# Binder mutations at a basic and aromatic site on ribosomal protein uS11

This site on uS11, a protein of the small ribosomal subunit, poses a mixed chemical problem. A binder must cover a tryptophan and its nonpolar neighbours on a set of strands while accommodating the arginines, lysines and small polar side chains around them. All structures and binding changes here are computed from modelled interfaces rather than measured.

Target sequence: MARKTNTRKKRVKKNIEAGIAHIRSTFNNTIVTLTDTHGNALSWSSAGALGFRGSRKSTPFAAQMAAEAASKVAMEHGLKTLEVTVKGPGAGREAAIRALQAAGLEVTAIRDVTPVPHNGCRPPKRRRV

Starting minibinder, 75 residues: ESMKEFIKAAFEMGVKKVEEYGPEALEKFLEENADVIKEFFKAVKGGDKEKVIDAFMDMMEALDNFVDEYIYENQ

Backbone model:
């Protein structure tokens, strides 16, 4: 009935074999977040977080490095397969997906989910939508 | 839990990255990106993990874009 409550939960890695890769790829950046199927974070990285700036941040190489960094951490949790959710058509989206596969993760599906911008009057001086 | 980790990452990334350029840069980031920051904390308060992930990634993008814009404006 009651499971043995953990006296050493700190050392137990989750055994998460299937997860979701959330790739946000814009012209300027690639951000990769890996989660389990329930949305609990396993790892994250981005080109900016790795220190890439300006034109270097928007390269496929920077996207590859971001995906590789995130995958290493997620694979420590036992991750083996991913469904990929991609937002944006940036140059790094394919490189990020390939880097996930090269790290040893199986990509089972790829979904492009592009959000609809805010609907309403165009605000003056709005820099983001 | 995992929500605490997202909050920690957002705070450390925002504070550390922007502090490199001074306290005025931090104030400007908070002012220019107030909507994204509010949506992030709203998502965290609501407890919907998918919304937290989306809002976290929006905030991270806003931060990276702000740093790039700030560097160009001050060079």
């Amino acid at each position: 009935m009651a499971r043995k409550t953990n006296t050493r939960k700190k050392r137990v890695k989750k055994n998460i074999e299937a997860g979701i890769a959330h790739i946000r790829s814009t012209f300027n950046n690639t951000i990769v977040t890996l989660t389990d199927t329930h949305g609990n974070a396993l790892s994250w990285s981005s080109a900016g977080a790795l220190g890439f700036r300006g034109s270097r941040k928007s390269t496929p190489f920077a996207a590859q490095m971001a995906a590789e960094a995130a995958s290493k951490v997620a694979m420590e949790h036992g991750l083996k397969t991913l469904e990929v959710t991609v937002k944006g058509p940036g140059a790094g989206r394919e490189a990020a997906i390939r880097a996930l596969q090269a790290a040893g993760l199986e990509v089972t599906a790829i979904r492009d989910v592009t959000p609809v911008p805010h609907n309403g009057c165009r605000p003056p001086k709005r820099r983001r939508v | 839990e995992s929500m605490k980790e997202f909050i920690k990452a957002a705070f450390e990334m925002g504070v550390k990255k922007v502090e490199e350029y001074g306290p005025e840069a931090l104030e400007k980031f908070l002012e220019e990106n107030a909507d994204v920051i509010k949506e992030f904390f709203k998502a965290v308060k609501g407890g919907d993990k998918e919304k937290v992930i989306d809002a976290f990634m929006d905030m991270m993008e806003a931060l990276d874009n702000f740093v790039d814009e700030y560097i160009y404006e001050n060079q």

The binder meets the target through helices 1 and 3. Each design mutates the parent sequence, meaning the best binder so far, and its mutations are carried forward only where stated.

## I7→V, G14→Q and N65→D

Binder I7 and G14, in helix 1, have no stable target contact, while N65 in helix 3 grazes target N28 and K57. Relative to the starting sequence, predicted binding improves.

D65 forms a salt bridge with target K57, Q14 rests against target W44, and V7 stays out of contact. Either new interaction could explain the gain. All three mutations enter the parent sequence.

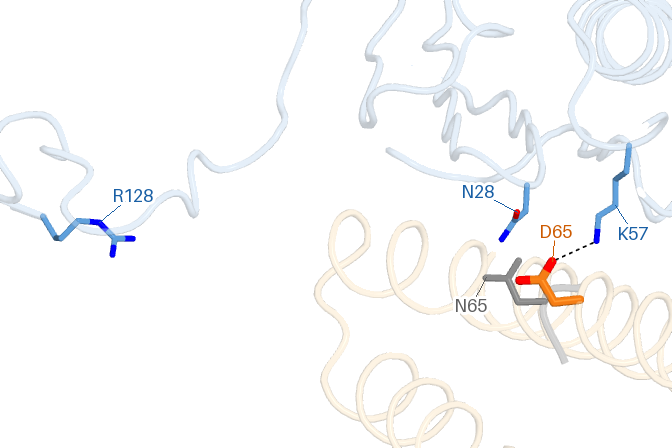
N65→D beside target N28, K57 and R128, with the old side chain gray, the new one orange and target residues blue. In every panel, a dashed line is a polar contact in that particular model; the discussion ignores those that don't recur across predictions.

## F6→Y, K49→R and F56→R

Binder F6 lies across target A41, L42, S43 and W44. In helix 3, K49 touches target G39 and hydrogen-bonds to N40, and F56 meets target W44. For these mutations, the model expects binding to fall.

Y6 has no lasting contact, R56 only brushes target A41, and R49 bonds to the backbone of target H38. Loss of aromatic packing around target W44 is a plausible cause.

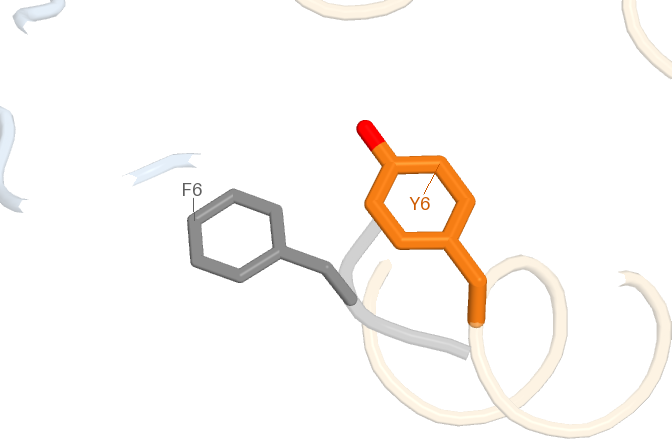
F6→Y, with the old binder laid onto the new pose and no target residue near enough to draw.

## M57→Y and D64→H

In helix 3, M57 covers target H22, I23, R24, I31 and T33. Binder D64 hydrogen-bonds to target N29 and S46, touches G48 and makes a backbone hydrogen bond with K57. The pair is expected to weaken the complex greatly.

The model cannot place this binder reliably. Both mutations put rings into closely surrounded positions, so crowding at either is possible.

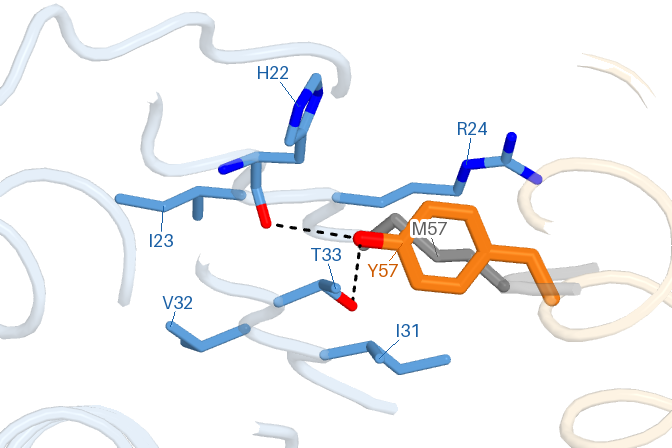
M57→Y with target H22, I23, R24, I31, V32 and T33.

## D64→P and I71→E

Binder D64 supplies the hydrogen bonds to target N29 and S46, and I71, near the end of helix 3, leans on target R53. With these mutations, the modelled complex weakens sharply.

No dependable binding arrangement emerges. Proline cannot make aspartate's side-chain bonds and tends to disrupt helices, although this design alone cannot separate the two mutations.

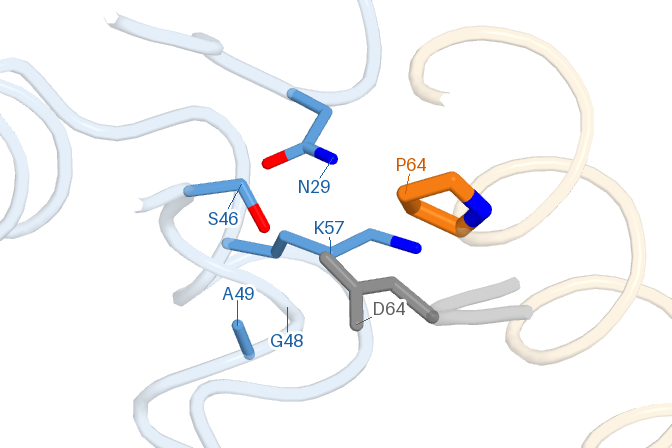
D64→P with target N29, S46, G48, A49 and K57.

## F6→M

The ring of binder F6 spans target A41 through W44. Relative to the parent sequence, predicted binding deteriorates.

M6 reaches only target A41, and binder M3 and Q14 lose their respective contacts with target A41 and W44. Methionine is also nonpolar, so the shape of phenylalanine probably matters beyond its hydrophobicity.

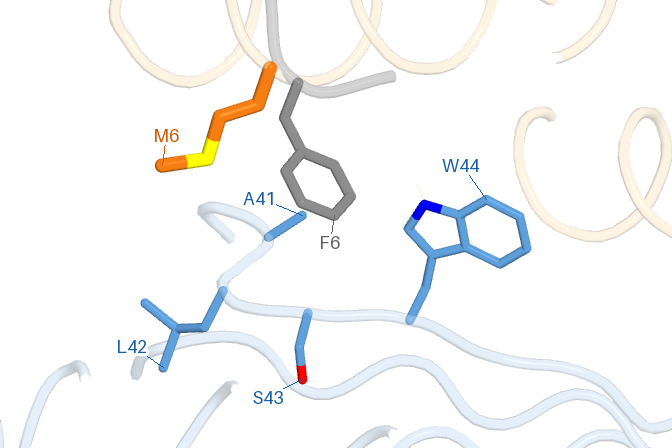
F6→M with target A41, L42, S43 and W44.

## E61→H, D64→A and D68→I

Three acids of helix 3 change together. E61 contacts target T26 and I31, and D64 bonds to target N29 and S46. D68 touches target R53, bonds to the G54 backbone and pairs with K57. The model expects binding to fall steeply.

The binder's placement is too uncertain to assign contacts. Removing three carboxylates probably costs both hydrogen bonds and attraction to this basic surface.

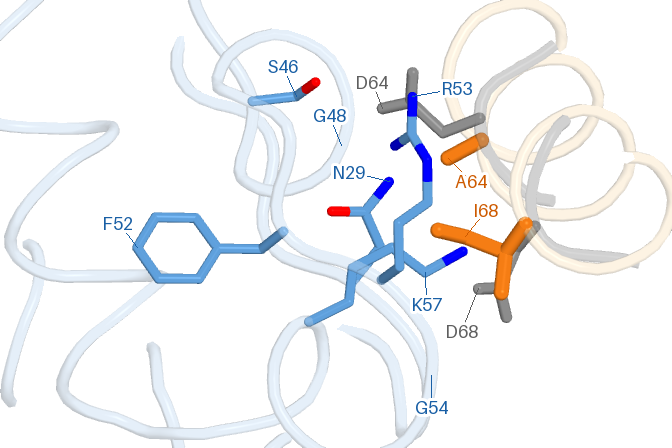
D64→A and D68→I, laid onto the earlier design's pose, near target N29, S46, R53, G54 and K57.

## F6→Y, I53→N and E61→Q

Binder F6 covers target A41 through W44, I53 touches target H22 and T35, and E61 hydrogen-bonds to target T26. These mutations are expected to weaken the complex.

Here Y6 keeps most of the ring's contacts and bonds to the backbone of target W44. However, N53 retains only target H22, and Q61 makes only glancing contacts. These losses may outweigh the added bond.

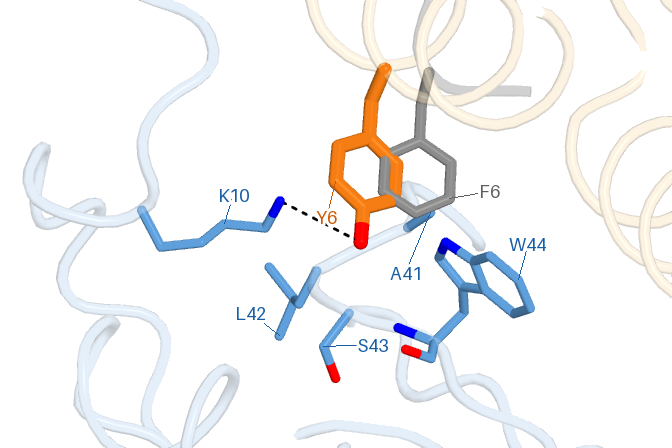
F6→Y with target K10, A41, L42, S43 and W44.

## F56→V

Binder F56 reaches from helix 3 to target W44. Owing to this mutation, the predicted complex weakens.

V56 makes no persistent contact, and binder A10 also loses touch with target W44. Valine appears too short to replace the ring against the tryptophan.

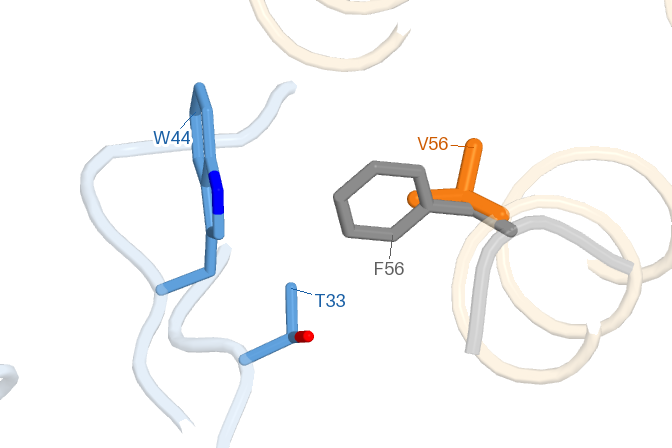
F56→V with target T33 and W44.

## D64→L and I71→A

Binder D64 sits between target N29, S46 and G48, while I71 lies against target R53. The model expects a large fall in binding.

It finds no trustworthy placement for the binder. Leucine branches like aspartate but its side chain cannot accept hydrogen bonds, which likely suits this polar spot poorly. The shorter A71 may also contribute.

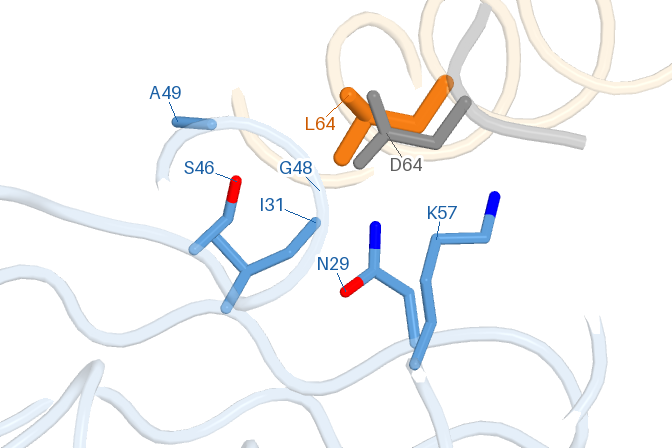
D64→L with target N29, I31, S46, G48, A49 and K57.

## I71→E

Binder I71 offers only nonpolar contact to target R53. Against the parent sequence, computed binding improves.

E71 keeps that contact and adds a salt bridge to the same arginine, the likely source of the gain. This suggests that proline was the damaging change when D64→P accompanied it. E71 joins the parent sequence.

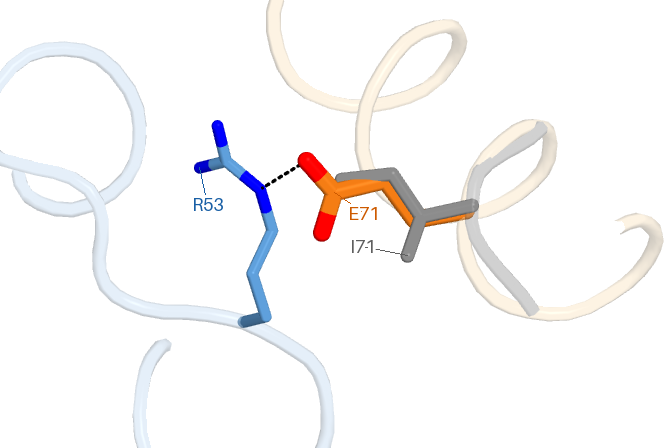
I71→E with target R53.

## D68→E

Binder D68 touches target R53, bonds to the G54 backbone and forms a salt bridge with K57. Lengthening it by one methylene is expected to weaken the complex greatly.

E68 makes the same interactions, so the contacts do not explain the result. The longer side chain may hold them with more strain or a greater loss of freedom.

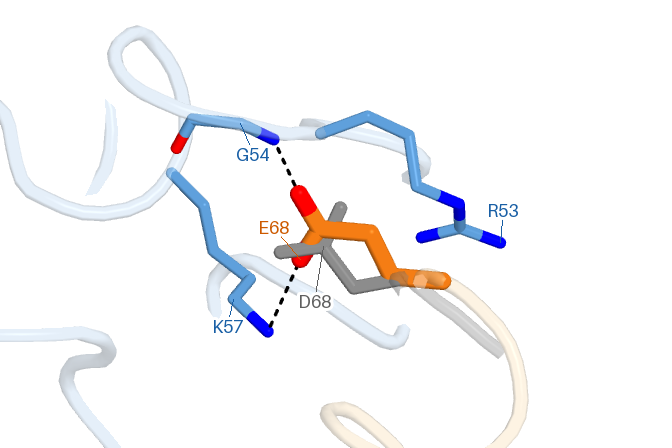
D68→E with target R53, G54 and K57.

## D64→Y

In the parent sequence, D64 hydrogen-bonds to target N29, S46 and the A49 backbone. Owing to this mutation, the modelled complex weakens severely.

Y64 lies against target G48 and A49 and makes a backbone hydrogen bond with K57, but aspartate's bonds are gone. A need for a compact hydrogen-bond acceptor would fit every replacement at this position.

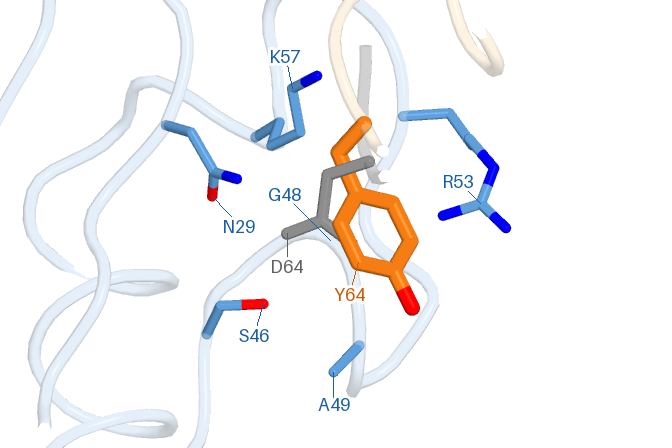
D64→Y with target N29, S46, G48, A49, R53 and K57.

## E1→D and D54→E

Binder E1, at the amino terminus, has no regular partner, and D54 in helix 3 scarcely reaches target R24. Relative to the parent sequence, predicted binding improves.

E54 forms salt bridges with target R24 and K87, while D1 remains unengaged. Glutamate's extra reach is the likelier cause, though it is not tested alone. Both mutations are carried forward.

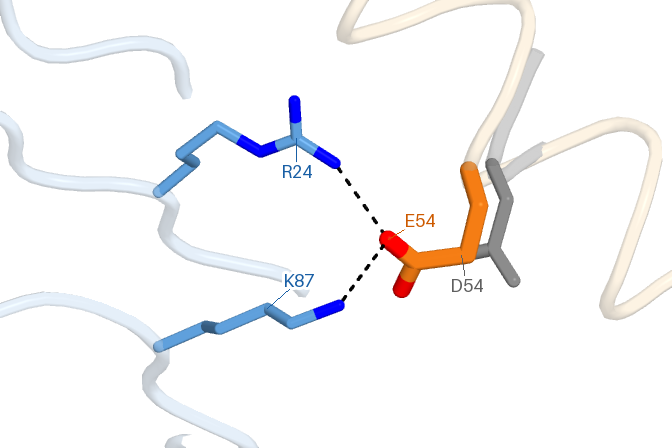
D54→E with target R24 and K87.

## M3→Y, E54→F and E71→R

Binder M3, early in helix 1, rests on target N40 and A41. E54 pairs with target R24 and K87, and E71 with target R53. For this set, the model expects binding to fall sharply.

The binder shifts position. F54 touches target R24, T85, K87 and V113 without salt bridges, R71 brings positive charge near target R53, and Y3 only skims target N40. Lost charge pairing probably contributes, as may the retreat of binder F6 from target W44.

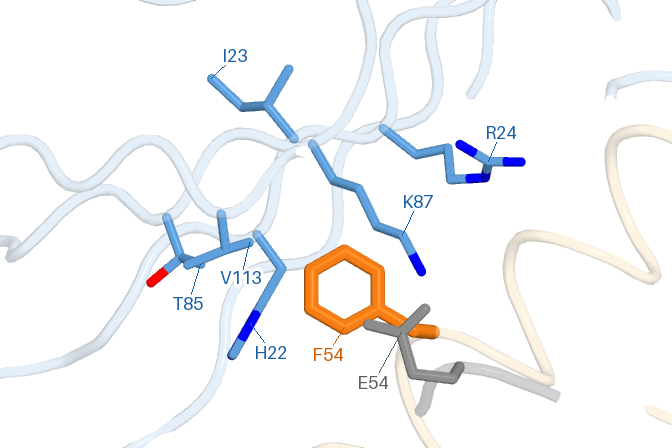
E54→F with target H22, I23, R24, T85, K87 and V113.

## F56→L, D65→T and E71→D

Binder F56 contacts target W44, while D65 and E71 pair with target K57 and R53, respectively. The combination is expected to weaken the complex substantially.

D71 keeps its salt bridge, but L56 loses the tryptophan and T65 hardly reaches the lysine. Giving up both an aromatic contact and a charge pair could account for the drop.

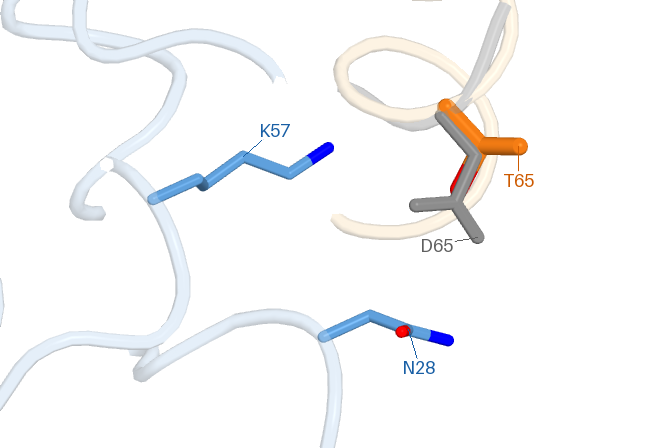
D65→T with target N28 and K57.

## F6→D and D65→S

Binder F6 lies along target A41 through W44, and D65 pairs with target K57. With both replaced, the predicted complex becomes much weaker.

D6 merely grazes target A41, as S65 does target K57. The design seems to put charge where nonpolar surface is useful and remove it where a lysine offers a partner.

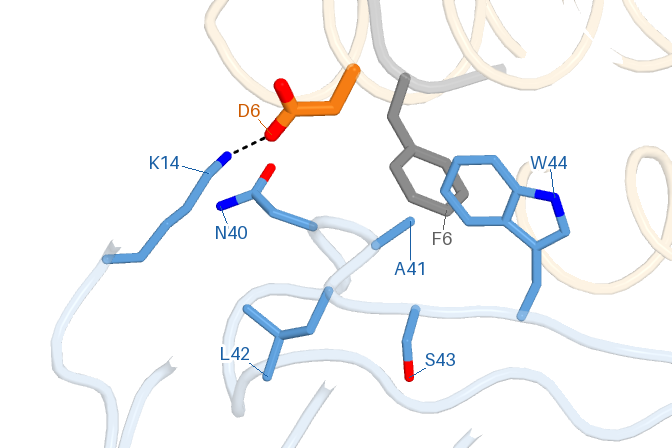
F6→D with target K14, N40, A41, L42, S43 and W44.

## F6→M, V18→I and M57→H

Binder F6 covers target A41 through W44, V18 in helix 1 has no consistent contact, and M57 meets target H22, R24 and I31. Relative to the parent sequence, computed binding deteriorates greatly.

M6 loses target L42, and I18 stays unengaged. H57 keeps methionine's partners and adds a hydrogen bond to target T33. F6→M is already unfavourable alone, and a polar ring may fit position 57 poorly, but the contacts do not clearly explain so large a loss.

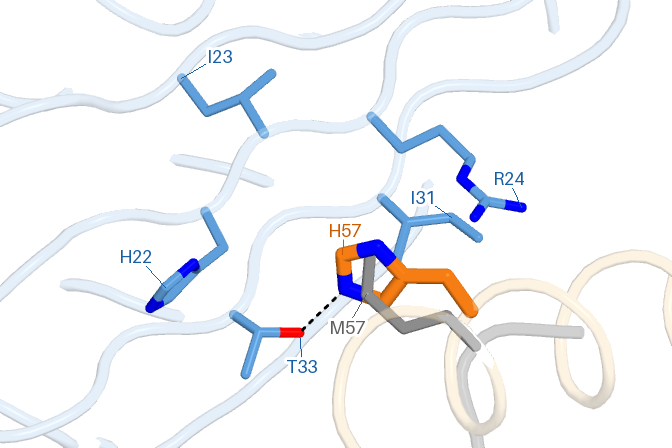
M57→H with target H22, I23, R24, I31 and T33.

## F6→L, I53→L and D68→W

Binder F6 contacts target A41 through W44, I53 touches target H22, and D68 engages target R53, G54 and K57. The model expects binding to drop steeply.

The binder cannot be positioned with confidence. Bulky, uncharged W68 is a reasonable suspect, since even glutamate fares badly there, but the leucines may share responsibility.

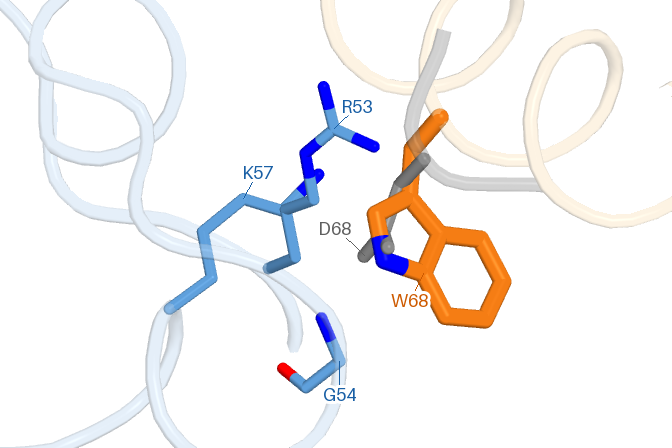
D68→W with target R53, G54 and K57.

## V7→I and K17→R

In helix 1, V7 has no stable contact, and K17 hydrogen-bonds to the backbone of target A49. These mutations are expected to weaken the complex.

I7 remains out of contact. R17 bonds to the backbone of target G48 instead and sits close to target R53, suggesting repulsion between the positive charges.

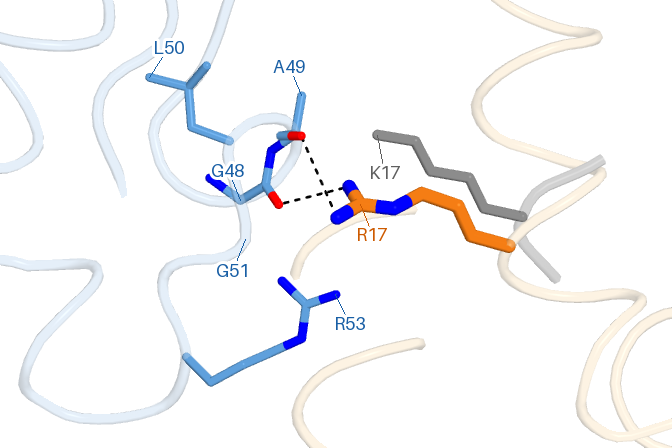
K17→R with target G48, A49, L50, G51 and R53.

## The resulting binder

The best design is the one produced by E1→D and D54→E, which also inherits I7→V, G14→Q, N65→D and I71→E. It is predicted to bind far better than the starting sequence, and its interface is modelled with confidence.

Final sequence: DSMKEFVKAAFEMQVKKVEEYGPEALEKFLEENADVIKEFFKAVKGGDKEKVIEAFMDMMEALDDFVDEYEYENQ

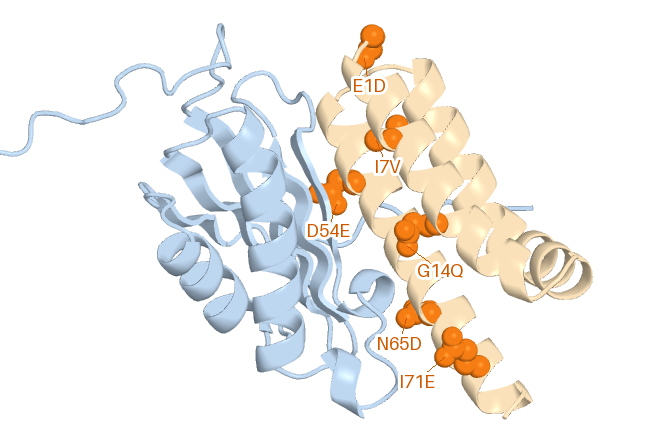
The final complex, with the target pale blue, the binder pale orange and side chains that differ from the start as orange spheres.

## What uS11 wants from a binder

The predictions favour nonpolar coverage of the target's strands. Phenylalanines at binder positions 6 and 56 meet target W44, supported by binder A10, Q14 and M60. Methionine appears to suit position 57, over target H22, R24 and I31, although it is only replaced alongside other mutations.

They also favour acids along helix 3, with lengths matched to their partners. Aspartate is preferred at 64, for hydrogen bonds to target N29 and S46, and at 68, beside target G54 and K57. Glutamate at 71 pairs with target R53. Glutamate at 54, reaching target R24 and K87, and aspartate at 65, facing target K57, look helpful on the evidence of combined mutations.

The models argue against shrinking or charging the two phenylalanines, replacing binder D64 or D68, and bringing positive charge near target R53. Even a conservative exchange or an added hydrogen bond can accompany weaker predicted binding.